# Aromatic rings and charges on the surface of Candida Grx1p

A surface that mixes oily and charged groups poses a chemical problem: a partner must cover the former without stripping water from the latter and leaving them unpaired. This site on Grx1p, a glutaredoxin from Candida, was such a surface, with aromatic rings and a methionine lying among polar and charged side chains. A 75-residue minibinder approached it with its second and third helices. All structures and binding outcomes here were computed, and none was tested by experiment.

Target sequence: MSSILAWGFNLWYQPPPPTAQTEKEIEHTINSHKIVIYSKTYCPFCDQTKHLLNEQYPQESYEVINLNILDDGLTIQNQLYANTGQYMVPIIFINGQHVGGNSEVQQLHTNGKLQELLNPQKY

Starting binder: QKERIRAEIEIALRKLKFLYRFFKDNPEVAAQFEYLMKKYEKDSDDEEELMEYLKMLVEFYEDLKALLRIMAEQQ

Backbone model:
């Protein structure tokens, strides 16, 4: 059986489209919390992101959505991929904006830009 | 038993290494793959740590399978 036959069979399969409910759920979540981390329970890079926030930004709360324990977790993950181009967790939003994964957040921290993003007004 | 867990880790690693060939240009996949390979090199004799590592491998493998399926369906 060639790989062309396997992929040709999949050309006629259409995955269920992301629902309008899923898109609204994501939009509500990322706009309801300053920091949203789409995560999984056995995810070392998700743990590194949480560790950074706990150690360097202890005043900041963050919302964790563990996709692997949700009935619609795969649907949410597929919609996040469609919206952002990122599939691998952690998928991180700050102030409703997709910032990337752990490496992007670590870089923002190292450059001082994560503090600016989290505290846009200082007085 | 630890020996059975180690055998399952070897199976998962072989499957991951094969599947990873499709994702070498994805920086987040590459970073997680390298992290897990480096963690494996540190080798543990603790059964709980071995089981946790196996769960990390399985979860990562399932993500790569799902992503590959999506990519294949979208062309």

Each variant was made from, and compared with, the working design, meaning the best one up to that point.

## Helix 2 and the target's aromatic patches

The first change was E28W, in binder helix 2, where the glutamate lay against target M88 and near the like charge of target E104. Computed binding went down. The tryptophan touched target F45 and M88 and hydrogen-bonded to the V89 backbone, but the binder shifted, and its K55 and E59 lost hydrogen bonds to target Y42. Accommodating the large ring may have cost more than it returned.

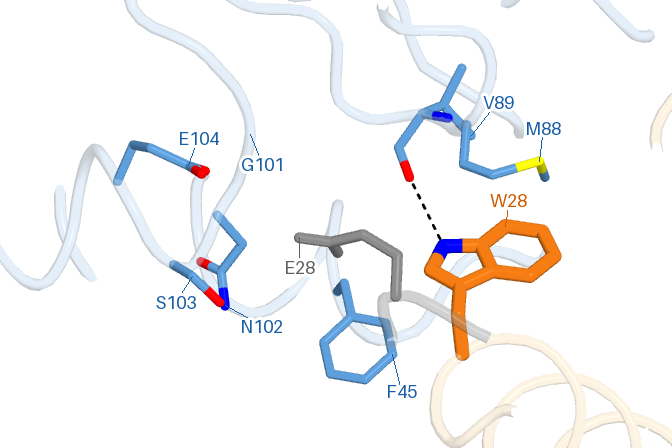
E28W near target F45, M88, V89 and E104, with the old side chain gray, the new one orange and target residues blue. In every panel, a dashed line is a polar contact in that particular model; the text goes by what most predictions agree on, which may be fewer bonds.

Y35V, further along helix 2, replaced a tyrosine that rested on target P44 and F45. The change was predicted to be harmful, and no reliable binding arrangement emerged. Aromatic rings stack well against proline and phenylalanine, and valine probably could not reach them.

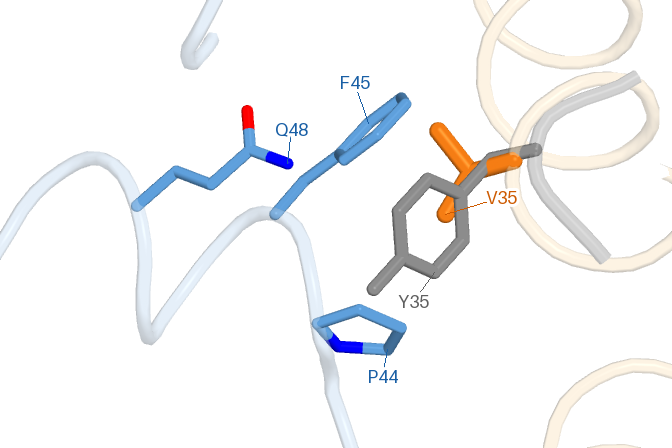
Y35V overlaid on the earlier pose, beside target P44, F45 and Q48.

In helix 3, L67E exchanged a leucine nestled against target Y81 and Y87 for an acid. Predicted binding was sharply reduced, and the binder could not be placed with confidence. A carboxylate would likely pay heavily to shed water against these rings.

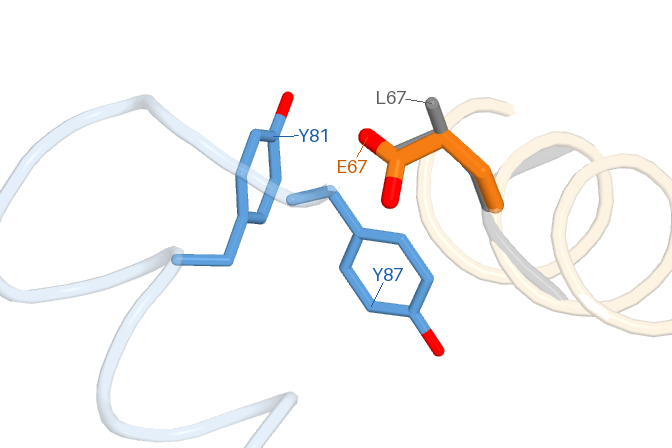
L67E overlaid on the earlier pose, beside target Y81 and Y87.

E28D shortened the binder's acid next to target M88 and E104 by one carbon. Computed binding went up, and this became the working design. The aspartate still touched M88 and still lay near E104, while binder E59 lost its hydrogen bond to the target Y42 backbone. The contacts did not explain the gain.

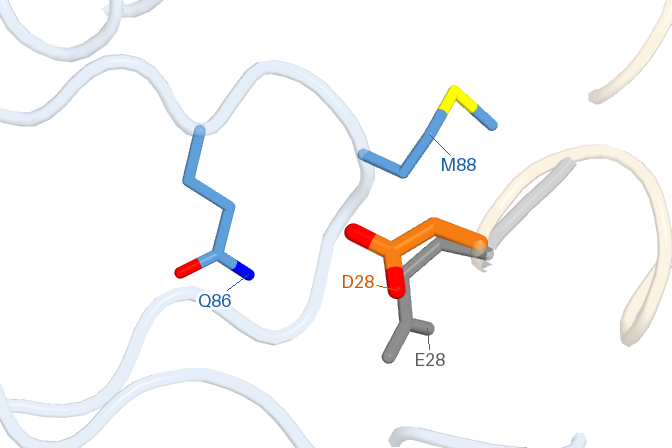
E28D near target Q86 and M88, with the old binder overlaid on the new pose.

## Helix 3 along the loop bearing target K40

M56R and D63G were made together in helix 3. The methionine had lain on target Y42 and P44; the aspartate had formed a salt bridge with target K40, hydrogen-bonded to Q77 and touched M88. The variant was expected to be a much weaker binder and had no dependable pose. Glycine removed the ion pair and may have loosened the helix, although the arginine could also have contributed.

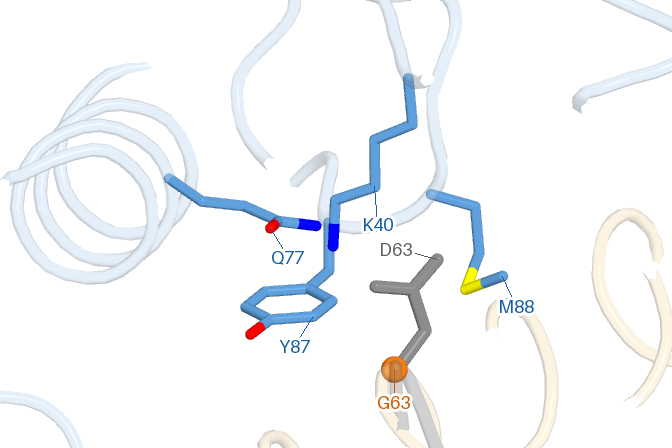
D63G overlaid on the earlier pose, among target K40, Q77, Y87 and M88.

M56Q put a neutral amide in place of the same methionine on target Y42 and P44. Predicted binding was improved, and the change was kept alongside E28D. Glutamine preserved that packing, and binder E59 gained hydrogen bonds to the backbone of target Y42 and C43, though contacts with target N68 and L11 were lost. A similarly long but more polar side chain may have suited this spot.

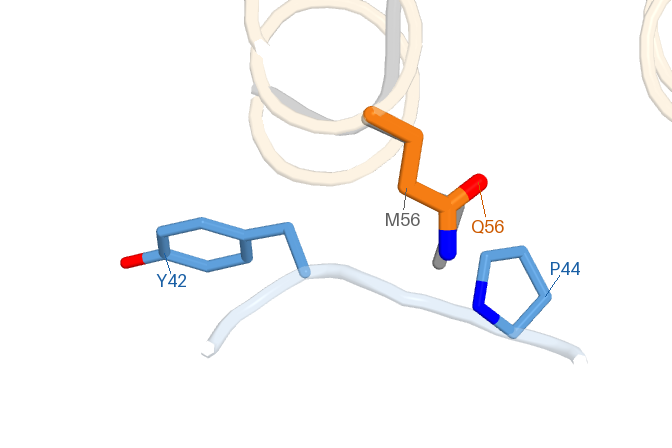
M56Q beside target Y42 and P44.

V58I enlarged a helix 3 valine that had no lasting contact with the target. It was predicted to be harmless but brought no clear gain, and was not retained. Isoleucine reached target W7, while binder I70 lost touch with target N78. The new contact, outside the main site, apparently mattered little.

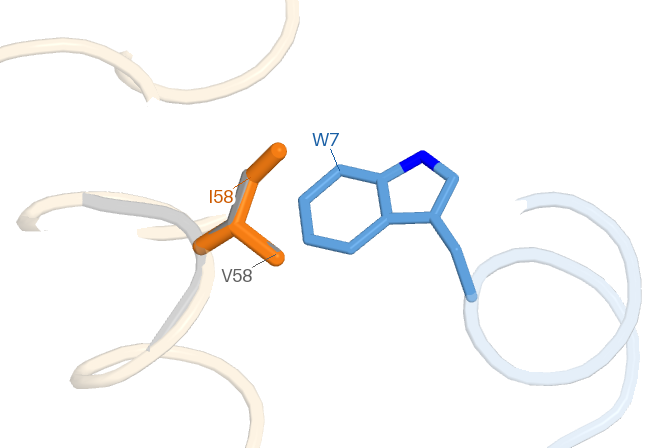
V58I near target W7, with the old binder overlaid on the new pose.

D63N neutralized the binder aspartate that paired with target K40 and touched Q77 and M88. Computed binding fell steeply, leaving no trustworthy pose. Since asparagine is almost the same size, the missing charge was the likely cause.

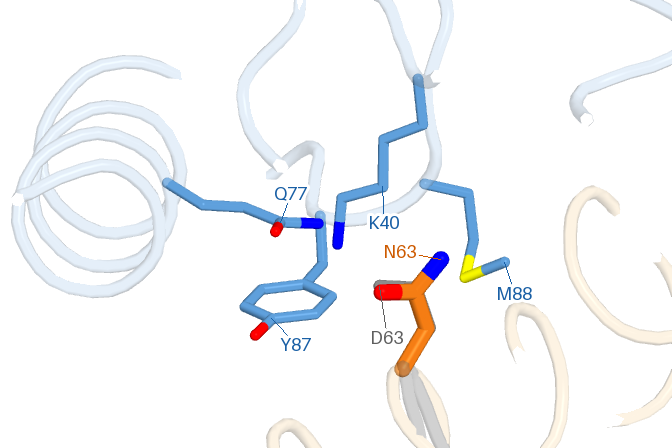
D63N overlaid on the earlier pose, among target K40, Q77, Y87 and M88.

D63R gave that partner of target K40 a long, positive side chain. This was predicted to be very harmful, and the complex could not be modelled reliably. Arginine would presumably repel the lysine and crowd its neighbours.

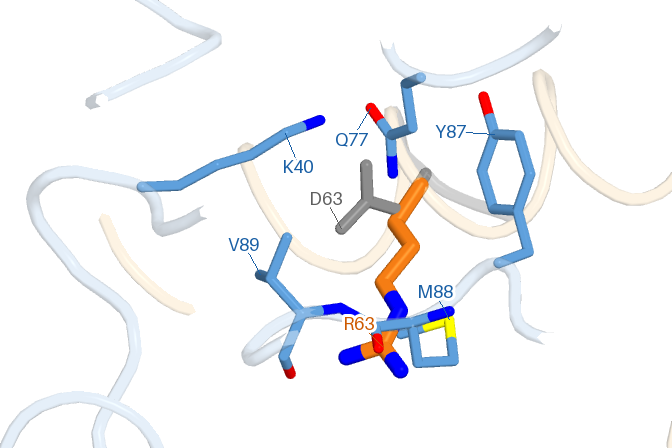
D63R overlaid on the earlier pose, among target K40, Q77 and M88.

## The flanks and centre of the binding face

L36Y in helix 2 was combined with E73A near the end of helix 3; neither old residue touched the target consistently in the working design. Predicted binding was reduced. The tyrosine met target P44, the alanine grazed Y13 and P15, and other contacts appeared along the target's N-terminal stretch. Binder D63, however, lost its hydrogen bond to target Q77. Peripheral gains may have come at the centre's expense, though neither change could be singled out.

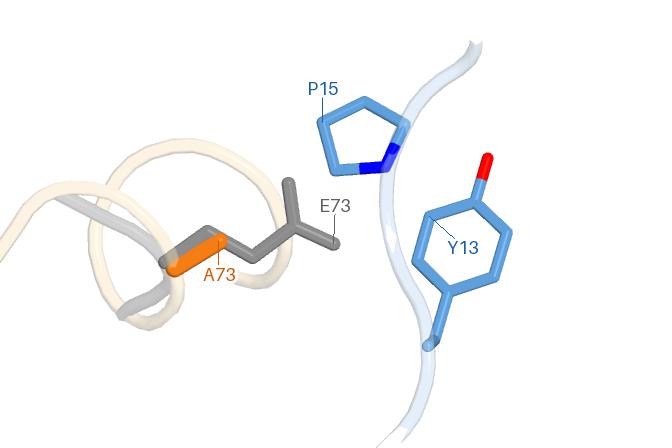
E73A near target Y13 and P15, with the old binder overlaid on the new pose.

Another variant joined A31R, at a helix 2 alanine lying on target F45, with D63I, at the acid bridging to target K40. Computed binding dropped a long way. The binder adopted a different pose, with the isoleucine on target Y42 and C43 and the arginine making no persistent contact. Loss of the salt bridge could account for this, but the arginine's share was unknown.

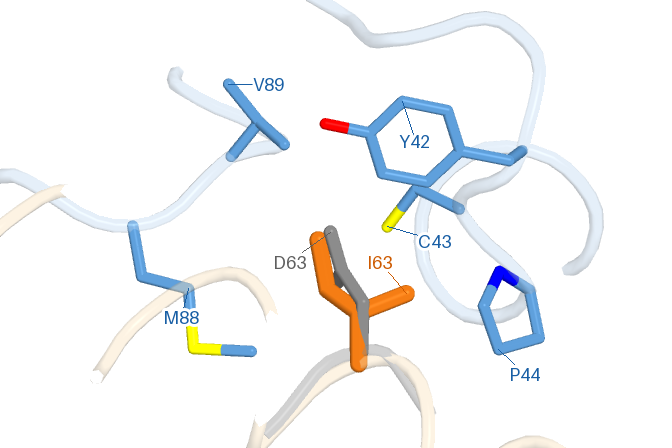
D63I near target Y42, C43 and M88, with the old binder overlaid on the new pose.

L67Q placed a neutral, polar side chain where the binder's leucine met target Y81 and Y87. The result was expected to be a far weaker binder, with no well-defined placement. Taken with L67E, this suggested that the rings needed a nonpolar partner, and that charge was not the only problem.

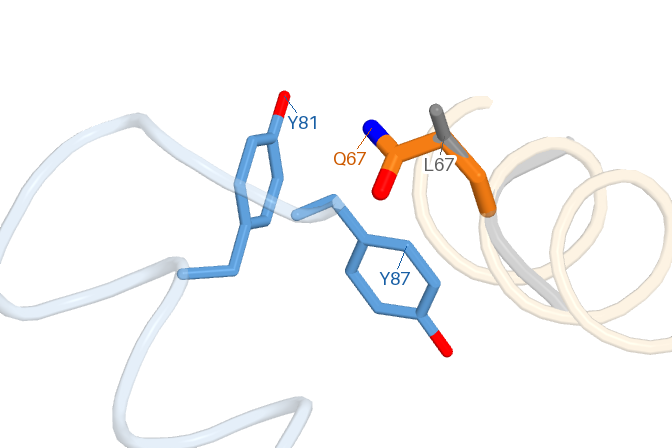
L67Q overlaid on the earlier pose, beside target Y81 and Y87.

With D63K, a lysine replaced the binder's acid facing target K40 and Q77. Predicted binding was greatly reduced, and no convincing pose was found. As with arginine, an attraction had probably become a repulsion.

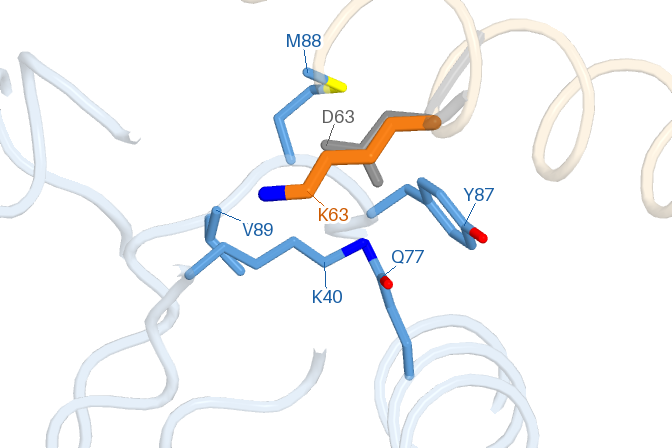
D63K overlaid on the earlier pose, among target K40, Q77 and M88.

A31I enlarged the binder's alanine on target F45, while the accompanying L67A trimmed its leucine on target Y81 and Y87. Together they were predicted to be very harmful, and the binder's position became uncertain. Lost cover over the tyrosines would fit the other changes at 67, but crowding at F45 was also possible.

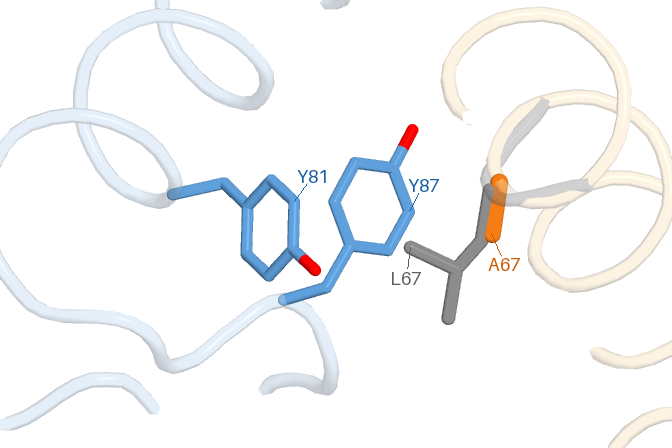
L67A overlaid on the earlier pose, beside target Y81 and Y87.

## Around target Y42 and M88

E59Y replaced a helix 3 glutamate that lay against target K40 and Y42 and hydrogen-bonded to the backbone of Y42 and C43. Computed binding went down sharply. The tyrosine touched Y42 but kept neither the K40 contact nor the hydrogen bonds. Its rigid ring may have been too bulky to settle against this loop.

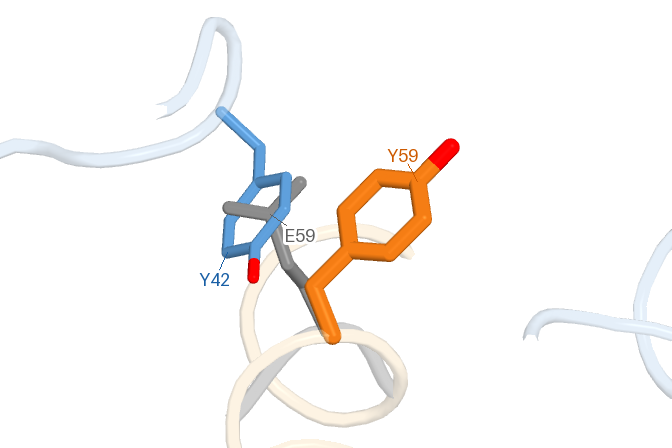
E59Y beside target Y42, with the old binder overlaid on the new pose.

V29F and A31S altered two small helix 2 residues, which touched target M88 and F45 respectively. Predicted binding was much reduced. Both replacements kept those partners, but binder D28 lost contact with M88. Extra bulk at 29 or a hydroxyl against the F45 ring might have been responsible; the two were not tested separately.

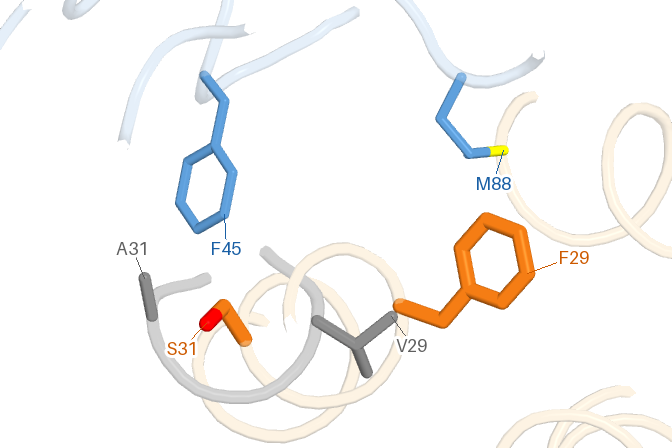
V29F and A31S beside target F45 and M88.

F60V removed the helix 3 ring that lay on target M88. This variant was expected to be a weaker binder. Valine only brushed the methionine, and new contacts from binder Q32 and L64 did not compensate. Methionine packs favorably against aromatic faces, which a short branch probably could not imitate.

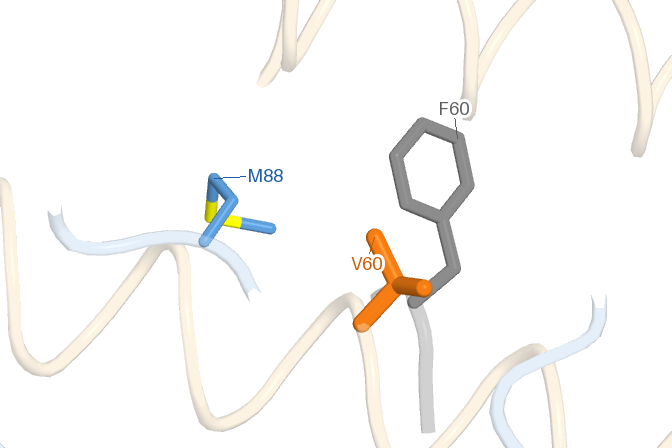
F60V beside target M88.

K55M and E59V made two charged helix 3 positions nonpolar. The lysine had packed against and hydrogen-bonded to target Y42, and the glutamate had touched target K40 and Y42 and bonded to the loop's backbone. Computed binding went up, and both changes entered the working design. Methionine lay on Y42 and valine on K40, without the former hydrogen bonds. Snug nonpolar contact may have been worth more than polar bonds that competed with water, although neither change could be credited alone.

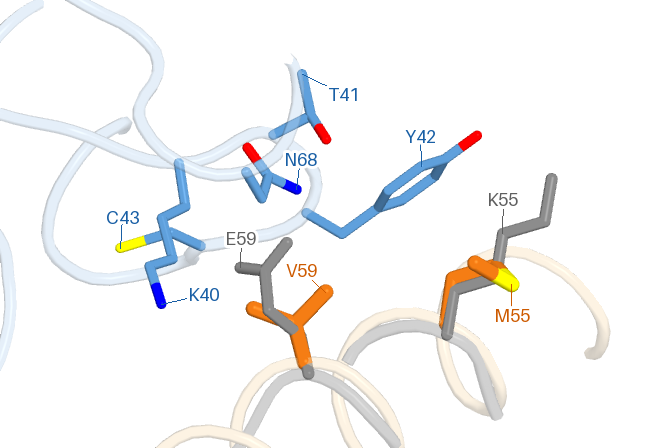
K55M and E59V near target K40, Y42, C43 and N68.

D63N was then made in this new background, where the binder's aspartate still engaged target K40, Q77 and M88. Predicted binding was again greatly reduced. This time the asparagine could be placed: it hydrogen-bonded to K40 and Q77 and touched M88, but formed no salt bridge. That strengthened the inference that the charge itself mattered.

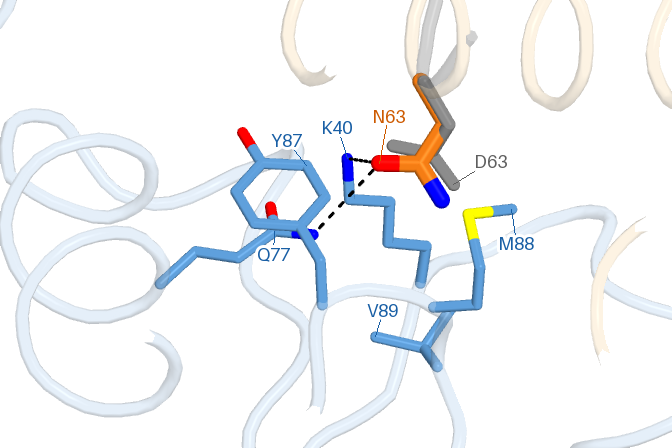
D63N among target K40, Q77 and M88, with the old binder overlaid on the new pose.

## What the site asked of a binder

The best design carried E28D, K55M, M56Q and E59V. It had a confidently modelled interface and was expected to be a much stronger binder than the starting design.

Final binder: QKERIRAEIEIALRKLKFLYRFFKDNPDVAAQFEYLMKKYEKDSDDEEELMEYLMQLVVFYEDLKALLRIMAEQQ

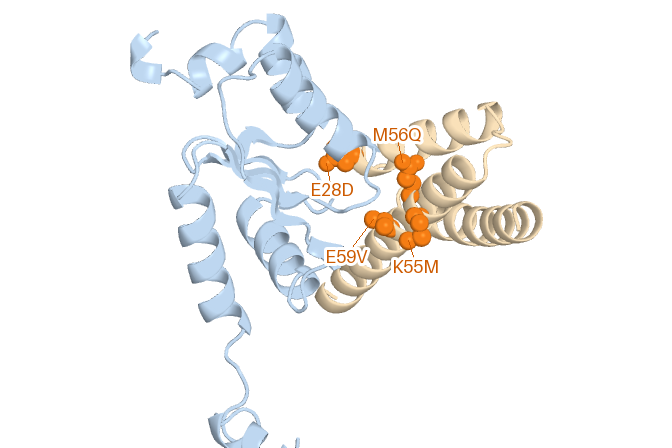
The final complex, with the target pale blue, the binder pale orange and side chains that differ from the start as orange spheres.

The predictions favored an ion pair set within close nonpolar packing. Binder position 63 needed a negative charge facing target K40, and no replacement for its aspartate was tolerated. Position 67 called for a substantial hydrophobic side chain, here leucine, against target Y81 and Y87, with binder A66 and I70 alongside. Aromatic rings were preferred to valine at 35, on target P44 and F45, and at 60, on target M88.

Along the target's K40 and Y42 loop, the predictions favored glutamine at binder position 56, and methionine at 55 together with valine at 59. Aspartate was preferred at 28, while the small V29 and A31 were best left alone, on the evidence of paired changes only. The features to avoid were a neutral or positive residue at 63, a polar one at 67, and large rings at 28 or 59. Added contacts with the target's N-terminal stretch brought no predicted benefit.